# Antibody Fv substitutions against an HTH araC/xylS-type domain-containing protein

The target was an HTH araC/xylS-type domain-containing protein from Thalassolituus oleivorans.

Target sequence: MKFKQEEHSLQLALRLLQQGDLTVNDIAMRCGYQDIASFRAAFKRWTGMLPTQHRASYLSISADQM

Starting Fv, numbered sequentially along each chain: VH: QVQLVQSGAEVKKPGSSVKVSCKASGGSFRLYATSWVRQAPGQGLEWMGGILPIVDEANYAQKFQGRVTITADESTSTAYMELSSLRSEDTAVYYCARPGSGPPSRGGSGDENVIIWGQGTTVTVSS VL: QSALTQPASVSASPGQSITISCTGTSSDVGILDQLSWYQQHPGKAPKLLIFDVSKRPSGVSHRFSGSKSGNTASLTISGLQAEDEADYYCSSGPPLKGSVFGTGTKVTVL

Predicted structure:
Amino acid sequence: MKFKQEEHSLQLALRLLQQGDLTVNDIAMRCGYQDIASFRAAFKRWTGMLPTQHRASYLSISADQM
Amino acid sequence: QVQLVQSGAEVKKPGSSVKVSCKASGGSFRLYATSWVRQAPGQGLEWMGGILPIVDEANYAQKFQGRVTITADESTSTAYMELSSLRSEDTAVYYCARPGSGPPSRGGSGDENVIIWGQGTTVTVSS
Amino acid sequence: QSALTQPASVSASPGQSITISCTGTSSDVGILDQLSWYQQHPGKAPKLLIFDVSKRPSGVSHRFSGSKSGNTASLTISGLQAEDEADYYCSSGPPLKGSVFGTGTKVTVL
Repeated sequence: MKFKQEEHSLQLALRLLQQGDLTVNDIAMRCGYQDIASFRAAFKRWTGMLPTQHRASYLSISADQM
Repeated sequence: QVQLVQSGAEVKKPGSSVKVSCKASGGSFRLYATSWVRQAPGQGLEWMGGILPIVDEANYAQKFQGRVTITADESTSTAYMELSSLRSEDTAVYYCARPGSGPPSRGGSGDENVIIWGQGTTVTVSS
Repeated sequence: QSALTQPASVSASPGQSITISCTGTSSDVGILDQLSWYQQHPGKAPKLLIFDVSKRPSGVSHRFSGSKSGNTASLTISGLQAEDEADYYCSSGPPLKGSVFGTGTKVTVL
């Protein structure tokens, strides 16, 4: 039960970060976190990265073109 | 407590490949990134790559691009690192590392960043 | 990317304090906000001592502290003990996408 909720939150966060349309704060709220600090801590615990670092790595090819 | 247990030592000839396993016991496997780091005799630590199993995302250091493949098998909670076209300078101890499963945070500040390392796998490449 | 630069060795007597530097380039300054320190005894895997510059995991002695100034992060070991004799590495960057390790520092307790 607990692992399925965390998996859903992580998958949702990764999907939203890849799309790039929302701020990290908005993503945290959609994942059910009351504040960005808690979301950032959980995301880093799972992935070893901050949400902003992860989003930048998805878009590295696009960022190079800018 | 999460433990990472790696496969045993290997002796390989130049030109061959090695595949090192890293089995996680306890806790969730899919949620956590696993990194691979090696250490040549008398040398420092060198990041090789990492994988996040829930989305099957693998990333590699430029130095190893084309020679290393990192995979994960969720059914056995095991990550793998395969290094091909081995040379004598690939002689090293190979480690896996990942975040451990921490207790729930109190006060909302998040859990401590505990990193768990495997015991290391010695790979010796000699003719 | 370049390794982070550390002194090759540092030594002191029991009870003294030592500081190990970890220096990046100016392009690495923001990366140092997420800098970690690892301790490694001979034949053993590394152990995390400090994360996010100055935070200690549970179970790590308060004798270990971390700080940052400019392009340099520092690990301080106060009240040096025989078991502190080990190799120490700083590390920065995301483990999933690319960590950079320091060159390593051997600490000798005299």

Every structure and outcome here was computed, and none came from an assay.

## CDR-H1 and the target helices

Trial 1, arginine in place of VH Leu31 and isoleucine in place of VH Tyr32, was a predicted regression from the parent sequence. Leu31 had packed against target Glu6, Glu7 and Leu10, while Tyr32 had lain against Arg45 and Trp46 and hydrogen-bonded to Arg45. The variant could not be placed reliably. Either the added charge or the lost ring may have disturbed this packing.

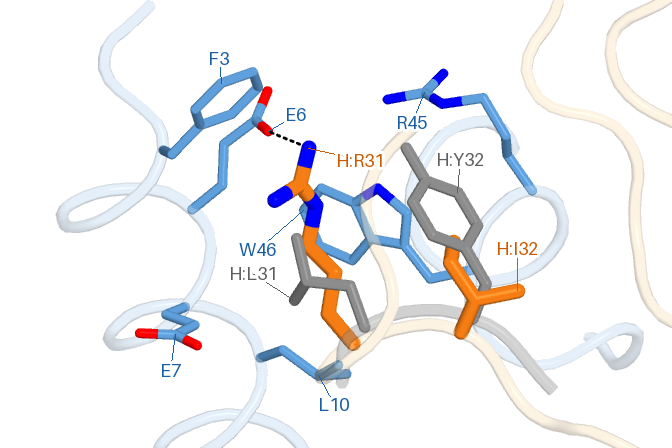
Arginine at VH 31 and isoleucine at VH 32 near target Glu6, Glu7, Leu10, Arg45 and Trp46, with old side chains gray, new ones orange and target residues blue. Dashes in these pictures mark polar contacts in a single prediction; some don't hold up in repeat predictions, and the text doesn't count them.

In trial 2, glutamine in place of VH Tyr32 and leucine in place of VH Gly108 compromised the predicted affinity. Gly108 had made no steady contact, and the variant's binding mode was uncertain. Glutamine can hydrogen-bond but offers no aromatic face to target Arg45 and Trp46, although strain from Leu108 was also possible.

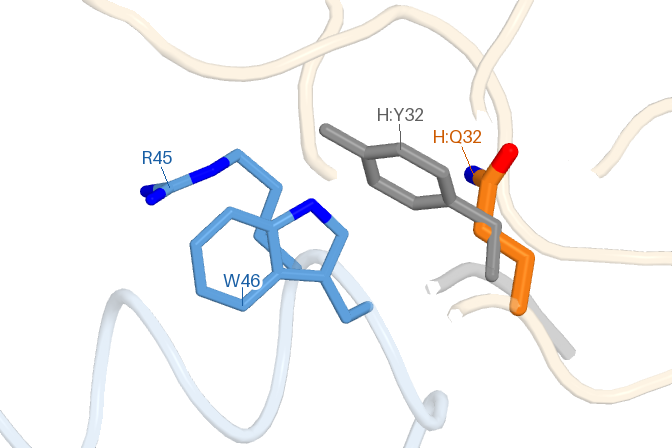
Glutamine at VH 32 with target Arg45 and Trp46.

## CDR-H2, CDR-H3 and the VL loops

Trial 3 put threonine in place of VH Asp111 and lysine in place of VL Pro94, with a predicted loss in complex formation. No dependable complex emerged. Threonine could not reproduce the salt bridge from Asp111 to target Arg45, and flexible, charged lysine replaced a rigid ring that had rested on target Met49.

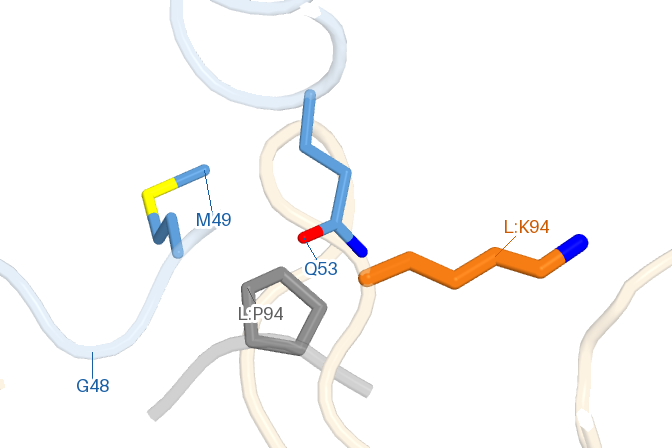
Lysine at VL 94, laid onto the earlier design's pose, with target Gly48, Met49 and Gln53.

With leucine in place of VH Glu112 and asparagine in place of VL Gln34 in trial 4, contact with the target was expected to weaken. Gln34 had packed on target Leu50, whereas Glu112 had no steady partner. The variant's contacts were unresolved, leaving the cause open.

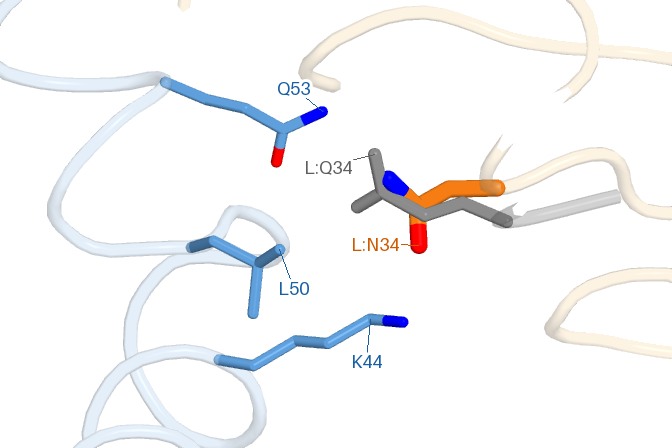
Asparagine at VL 34 with target Lys44, Leu50 and Gln53.

Trial 5, valine in place of VH Ile54 and serine in place of VL Asp52, was predicted to bind worse than the parent sequence. Ile54 had packed against target Glu7, Leu10 and Gln11, and Asp52 had formed a salt bridge with target Lys44. Valine is a carbon shorter and serine is uncharged, so both sites may have suffered, though the model settled on no clear arrangement.

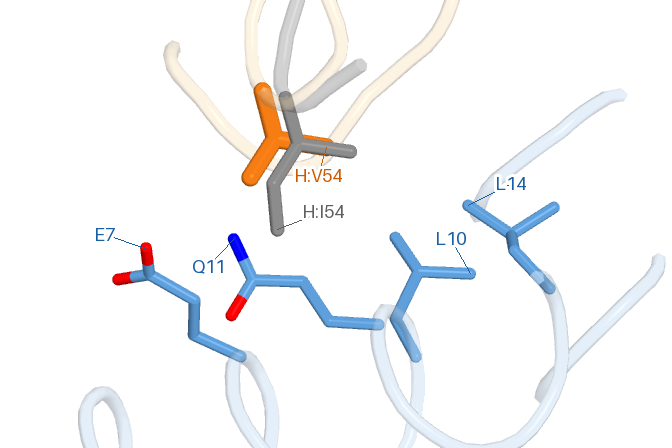
Valine at VH 54 with target Glu7, Leu10, Gln11 and Leu14.

Trial 6, isoleucine in place of VL Pro95 and glutamate in place of VL Lys97, was a computed step back. Pro95 had sat against target Gly48, while Lys97 had packed on Met49 and Ser57 and hydrogen-bonded to Ser57. The variant was not docked with confidence, perhaps because CDR-L3 lost both a conformational restraint and a long hydrogen-bond donor.

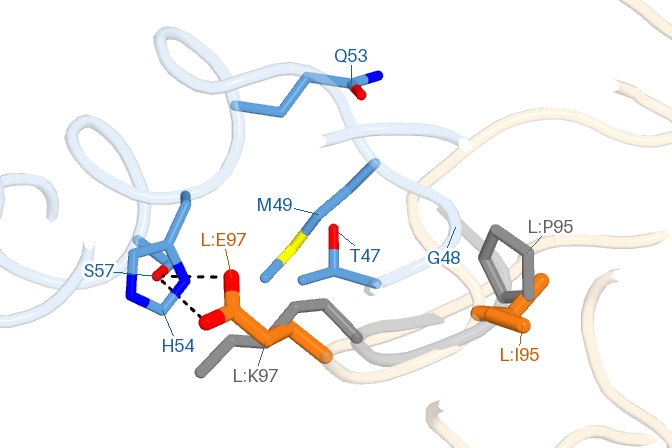
Isoleucine at VL 95 and glutamate at VL 97 with target Gly48, Met49 and Ser57.

## The CDR-H1 and CDR-H2 surface

In trial 7, glutamate in place of VH Gly27 and phenylalanine in place of VH Tyr32 improved the predicted affinity. Phe32 kept the packing on target Arg45 and Trp46 without tyrosine's hydrogen bond, suggesting that the ring mattered more than the hydroxyl. Position 27 had no steady contact before or after. The contacts did not explain the gain, and both substitutions entered the parent sequence.

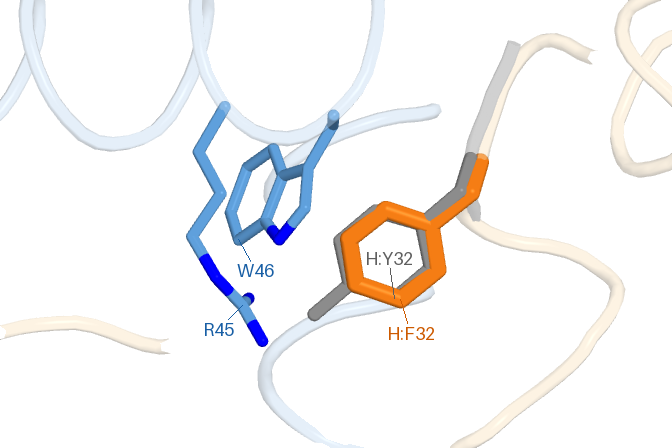
Phenylalanine at VH 32 with target Arg45 and Trp46.

Trial 8 put methionine in place of VH Leu31 and alanine in place of VH Gly102, with little predicted difference in complex formation. Methionine, also nonpolar, reproduced leucine's contacts with target Glu6, Glu7, Leu10 and Trp46. Gly102 had only grazed target Arg45, whereas Ala102 made a backbone hydrogen bond to it. VH Pro103 also reached target Phe3, and VH Pro104 reached Ala42 and Arg45. These extra contacts brought no clear benefit, and the parent sequence was retained.

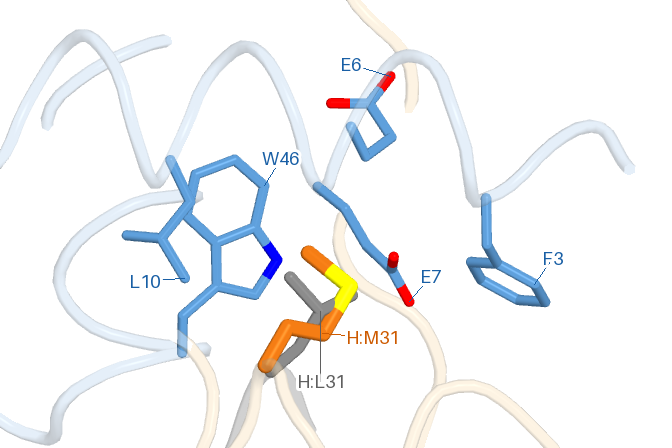
Methionine at VH 31 with target Phe3, Glu6, Glu7, Leu10 and Trp46.

When trial 9 placed alanine at VH Ser28 and valine at VH Leu31, binding was expected to weaken. Ser28 had touched target Phe3, and no trustworthy placement was found for the variant. Short, β-branched valine may have fitted poorly where leucine had met Leu10 and Trp46, but its effect was not isolated.

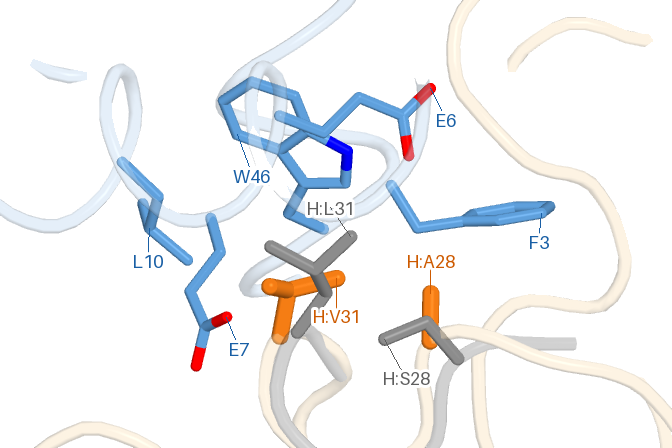
Alanine at VH 28 and valine at VH 31 with target Phe3, Leu10 and Trp46.

Trial 10, asparagine in place of VH Val55, was predicted to bind better than the parent sequence and was carried forward. Like valine, asparagine packed on target Leu14. VH Leu52 now met Leu14 too, and VH Glu57 regained the hydrogen bond to target His54 seen in the starting design. Asparagine often suits turns and may have helped CDR-H2 position these neighbors.

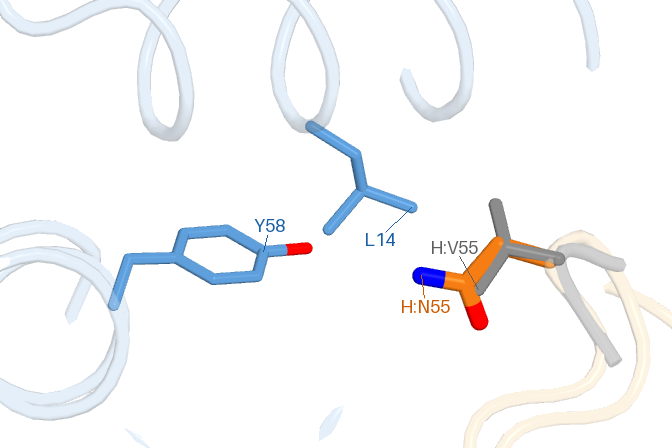
Asparagine at VH 55 with target Leu14 and Tyr58.

Trial 11, threonine in place of VH Ile54, was a predicted regression. The packing on target Glu7, Leu10 and Gln11 gave way to an ill-defined complex. This single substitution, consistent with valine in trial 5, suggested that the site needed isoleucine's full nonpolar reach.

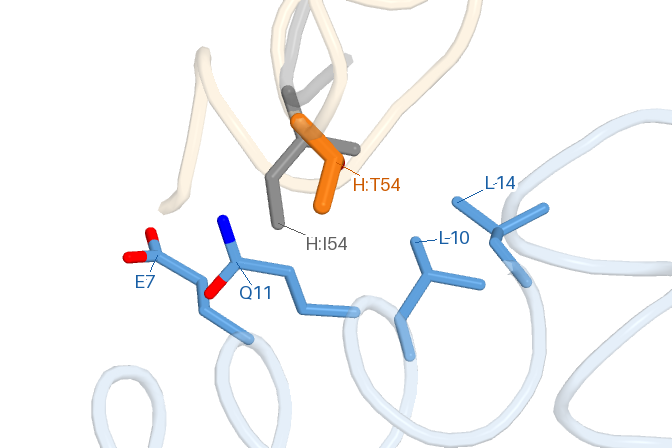
Threonine at VH 54 with target Glu7, Leu10, Gln11 and Leu14.

## CDR-H3 and the adjoining loops

In trial 12, aspartate in place of VH Ser101 and asparagine in place of VL Gln34 greatly improved the predicted affinity, and both joined the parent sequence. Ser101 had only brushed target Arg45, whereas Asp101 packed on target Phe3. Asn34 kept the hydrogen bond that Gln34 had by then formed with target Lys44, but lost Leu50. VH Glu112 gained a backbone hydrogen bond to Arg45, and VL Leu96 left target Met49. CDR-H3 may have become better seated, though neither substitution could take sole credit. The result also cast suspicion on Leu112, the partner of Asn34 in trial 4.

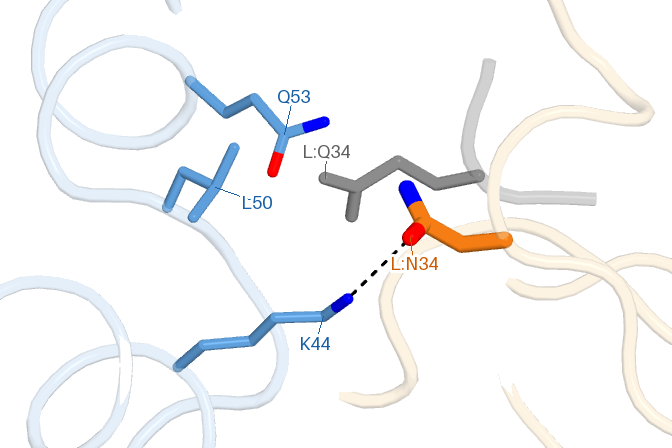
Asparagine at VL 34 with target Lys44, Leu50 and Gln53.

Trial 13 put isoleucine in place of VH Glu27 and aspartate in place of VH Glu112, with a large predicted loss in complex formation. Glu27 had come to lie against target Lys2, a complementary charge, whereas Ile27 packed on Phe3. Asp112 scarcely reached target Arg45, losing glutamate's packing and backbone hydrogen bond. The return of VL Leu96 to target Met49 did not compensate.

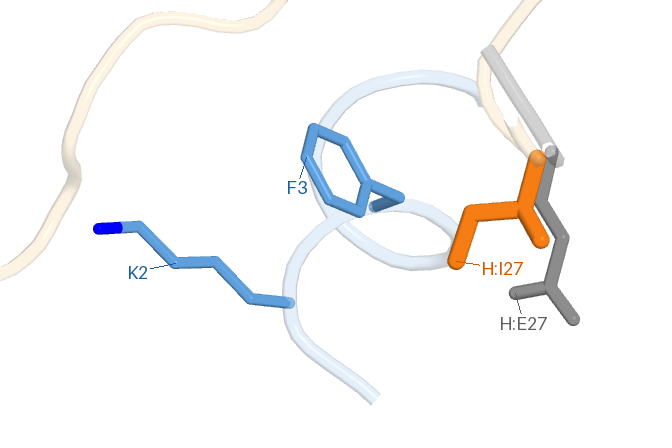
Isoleucine at VH 27 with target Lys2 and Phe3.

With tyrosine in place of VH Phe32 and aspartate in place of VH Glu112 in trial 14, binding was expected to weaken sharply. Tyr32 still packed on target Arg45 and Trp46, but Asp112 had no steady contact. VH Gly100 lost its backbone hydrogen bond to Arg45, and VH Leu31 and Asp101 left target Phe3, which VH Glu27 now touched. Asp112 was common to trials 13 and 14, implicating its shorter side chain, though it was never tested alone.

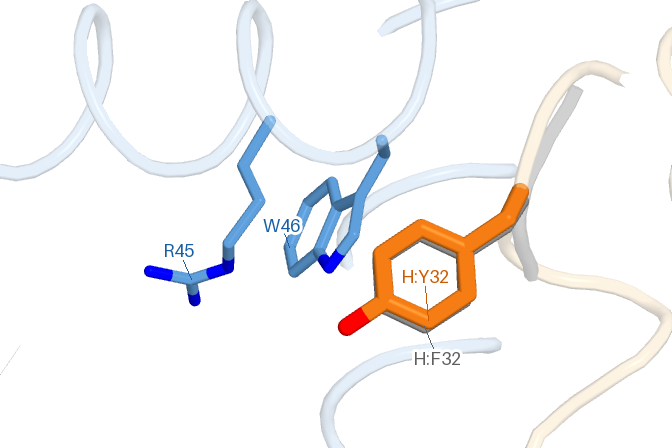
Tyrosine at VH 32 with target Arg45 and Trp46.

Trial 15, isoleucine in place of VH Gly100, was predicted to bind far worse than the parent sequence. The backbone hydrogen bond to target Arg45 disappeared, and Ile100 found no steady partner. New contacts from VH Glu27 to target Phe3 and VL Lys97 to target His54 did not offset this. Glycine probably allowed a backbone shape or close approach that isoleucine could not.

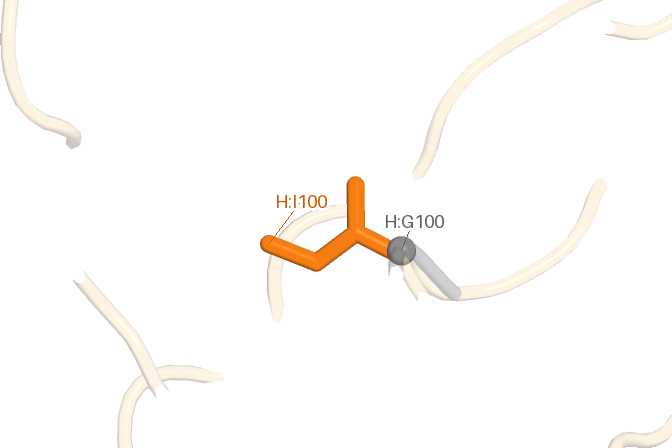
Isoleucine at VH 100, with no target residue close enough to be drawn.

Trial 16, isoleucine in place of VH Leu31 and proline in place of VH Gly102, was a large predicted regression. Ile31 kept target Glu6, Glu7, Leu10 and Trp46 but lost Phe3. Pro102 packed on target Arg45 without the backbone hydrogen bond that Gly102 had by then acquired, possibly because proline restricts the backbone and lacks an amide hydrogen. The binder shifted: VH Asp101 left Phe3, VH Glu27 moved onto it, and VH Glu112 stopped packing on Arg45.

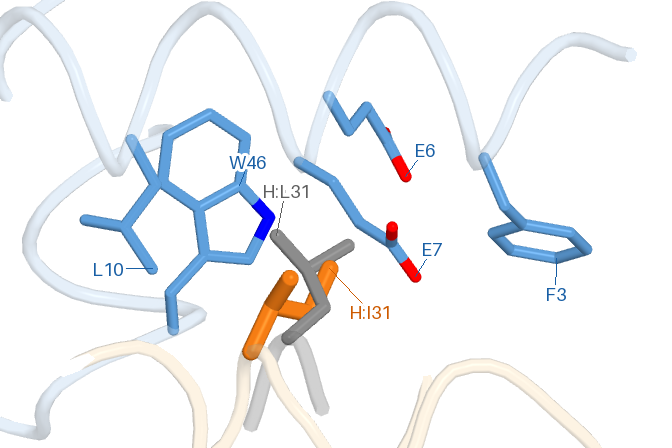
Isoleucine at VH 31 with target Phe3, Glu6, Glu7, Leu10 and Trp46.

## The interface as a whole

The best design came from trial 12 and carried VH Glu27, Phe32, Asn55 and Asp101 with VL Asn34. Its interface was confidently modelled, and it was predicted to bind far better than the starting design.

Final sequence: VH: QVQLVQSGAEVKKPGSSVKVSCKASGESFRLFATSWVRQAPGQGLEWMGGILPINDEANYAQKFQGRVTITADESTSTAYMELSSLRSEDTAVYYCARPGDGPPSRGGSGDENVIIWGQGTTVTVSS VL: QSALTQPASVSASPGQSITISCTGTSSDVGILDNLSWYQQHPGKAPKLLIFDVSKRPSGVSHRFSGSKSGNTASLTISGLQAEDEADYYCSSGPPLKGSVFGTGTKVTVL

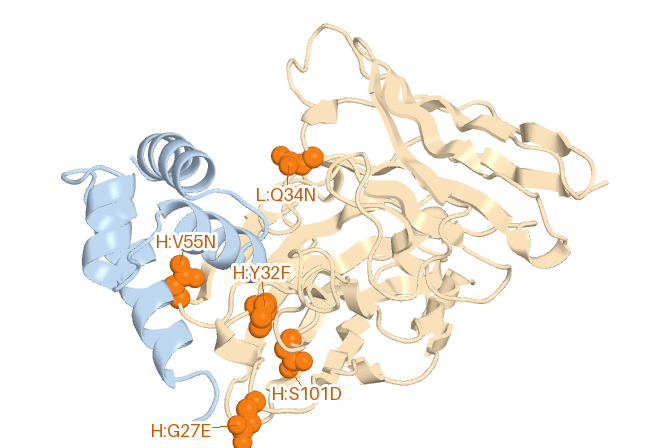
The final complex, with the target pale blue, the binder pale orange and side chains that differ from the start as orange spheres.

The predictions favored a binder that enclosed target Arg45 and Trp46, with an aromatic ring at VH 32 and backbone hydrogen bonds from VH Ala33 to Trp46 and from VH Gly100, Gly102 and Glu112 to Arg45. They favored nonpolar packing around target Leu10, from leucine or methionine at VH 31 and isoleucine at VH 54, with asparagine at VH 55 beside Leu14 and VH Asp101 against Phe3. The best design also kept salt bridges from VH Arg30 to target Glu7 and VL Asp52 to target Lys44, and the contacts of VL Pro94, Pro95 and Lys97 with target Gly48, Met49 and Ser57.

The clearest changes to avoid, each tested alone, were threonine at VH 54 and isoleucine at VH 100. Paired substitutions argued less firmly against a charged or β-branched residue at VH 31, a nonaromatic one at VH 32, proline at VH 102 and replacement of VH Glu112.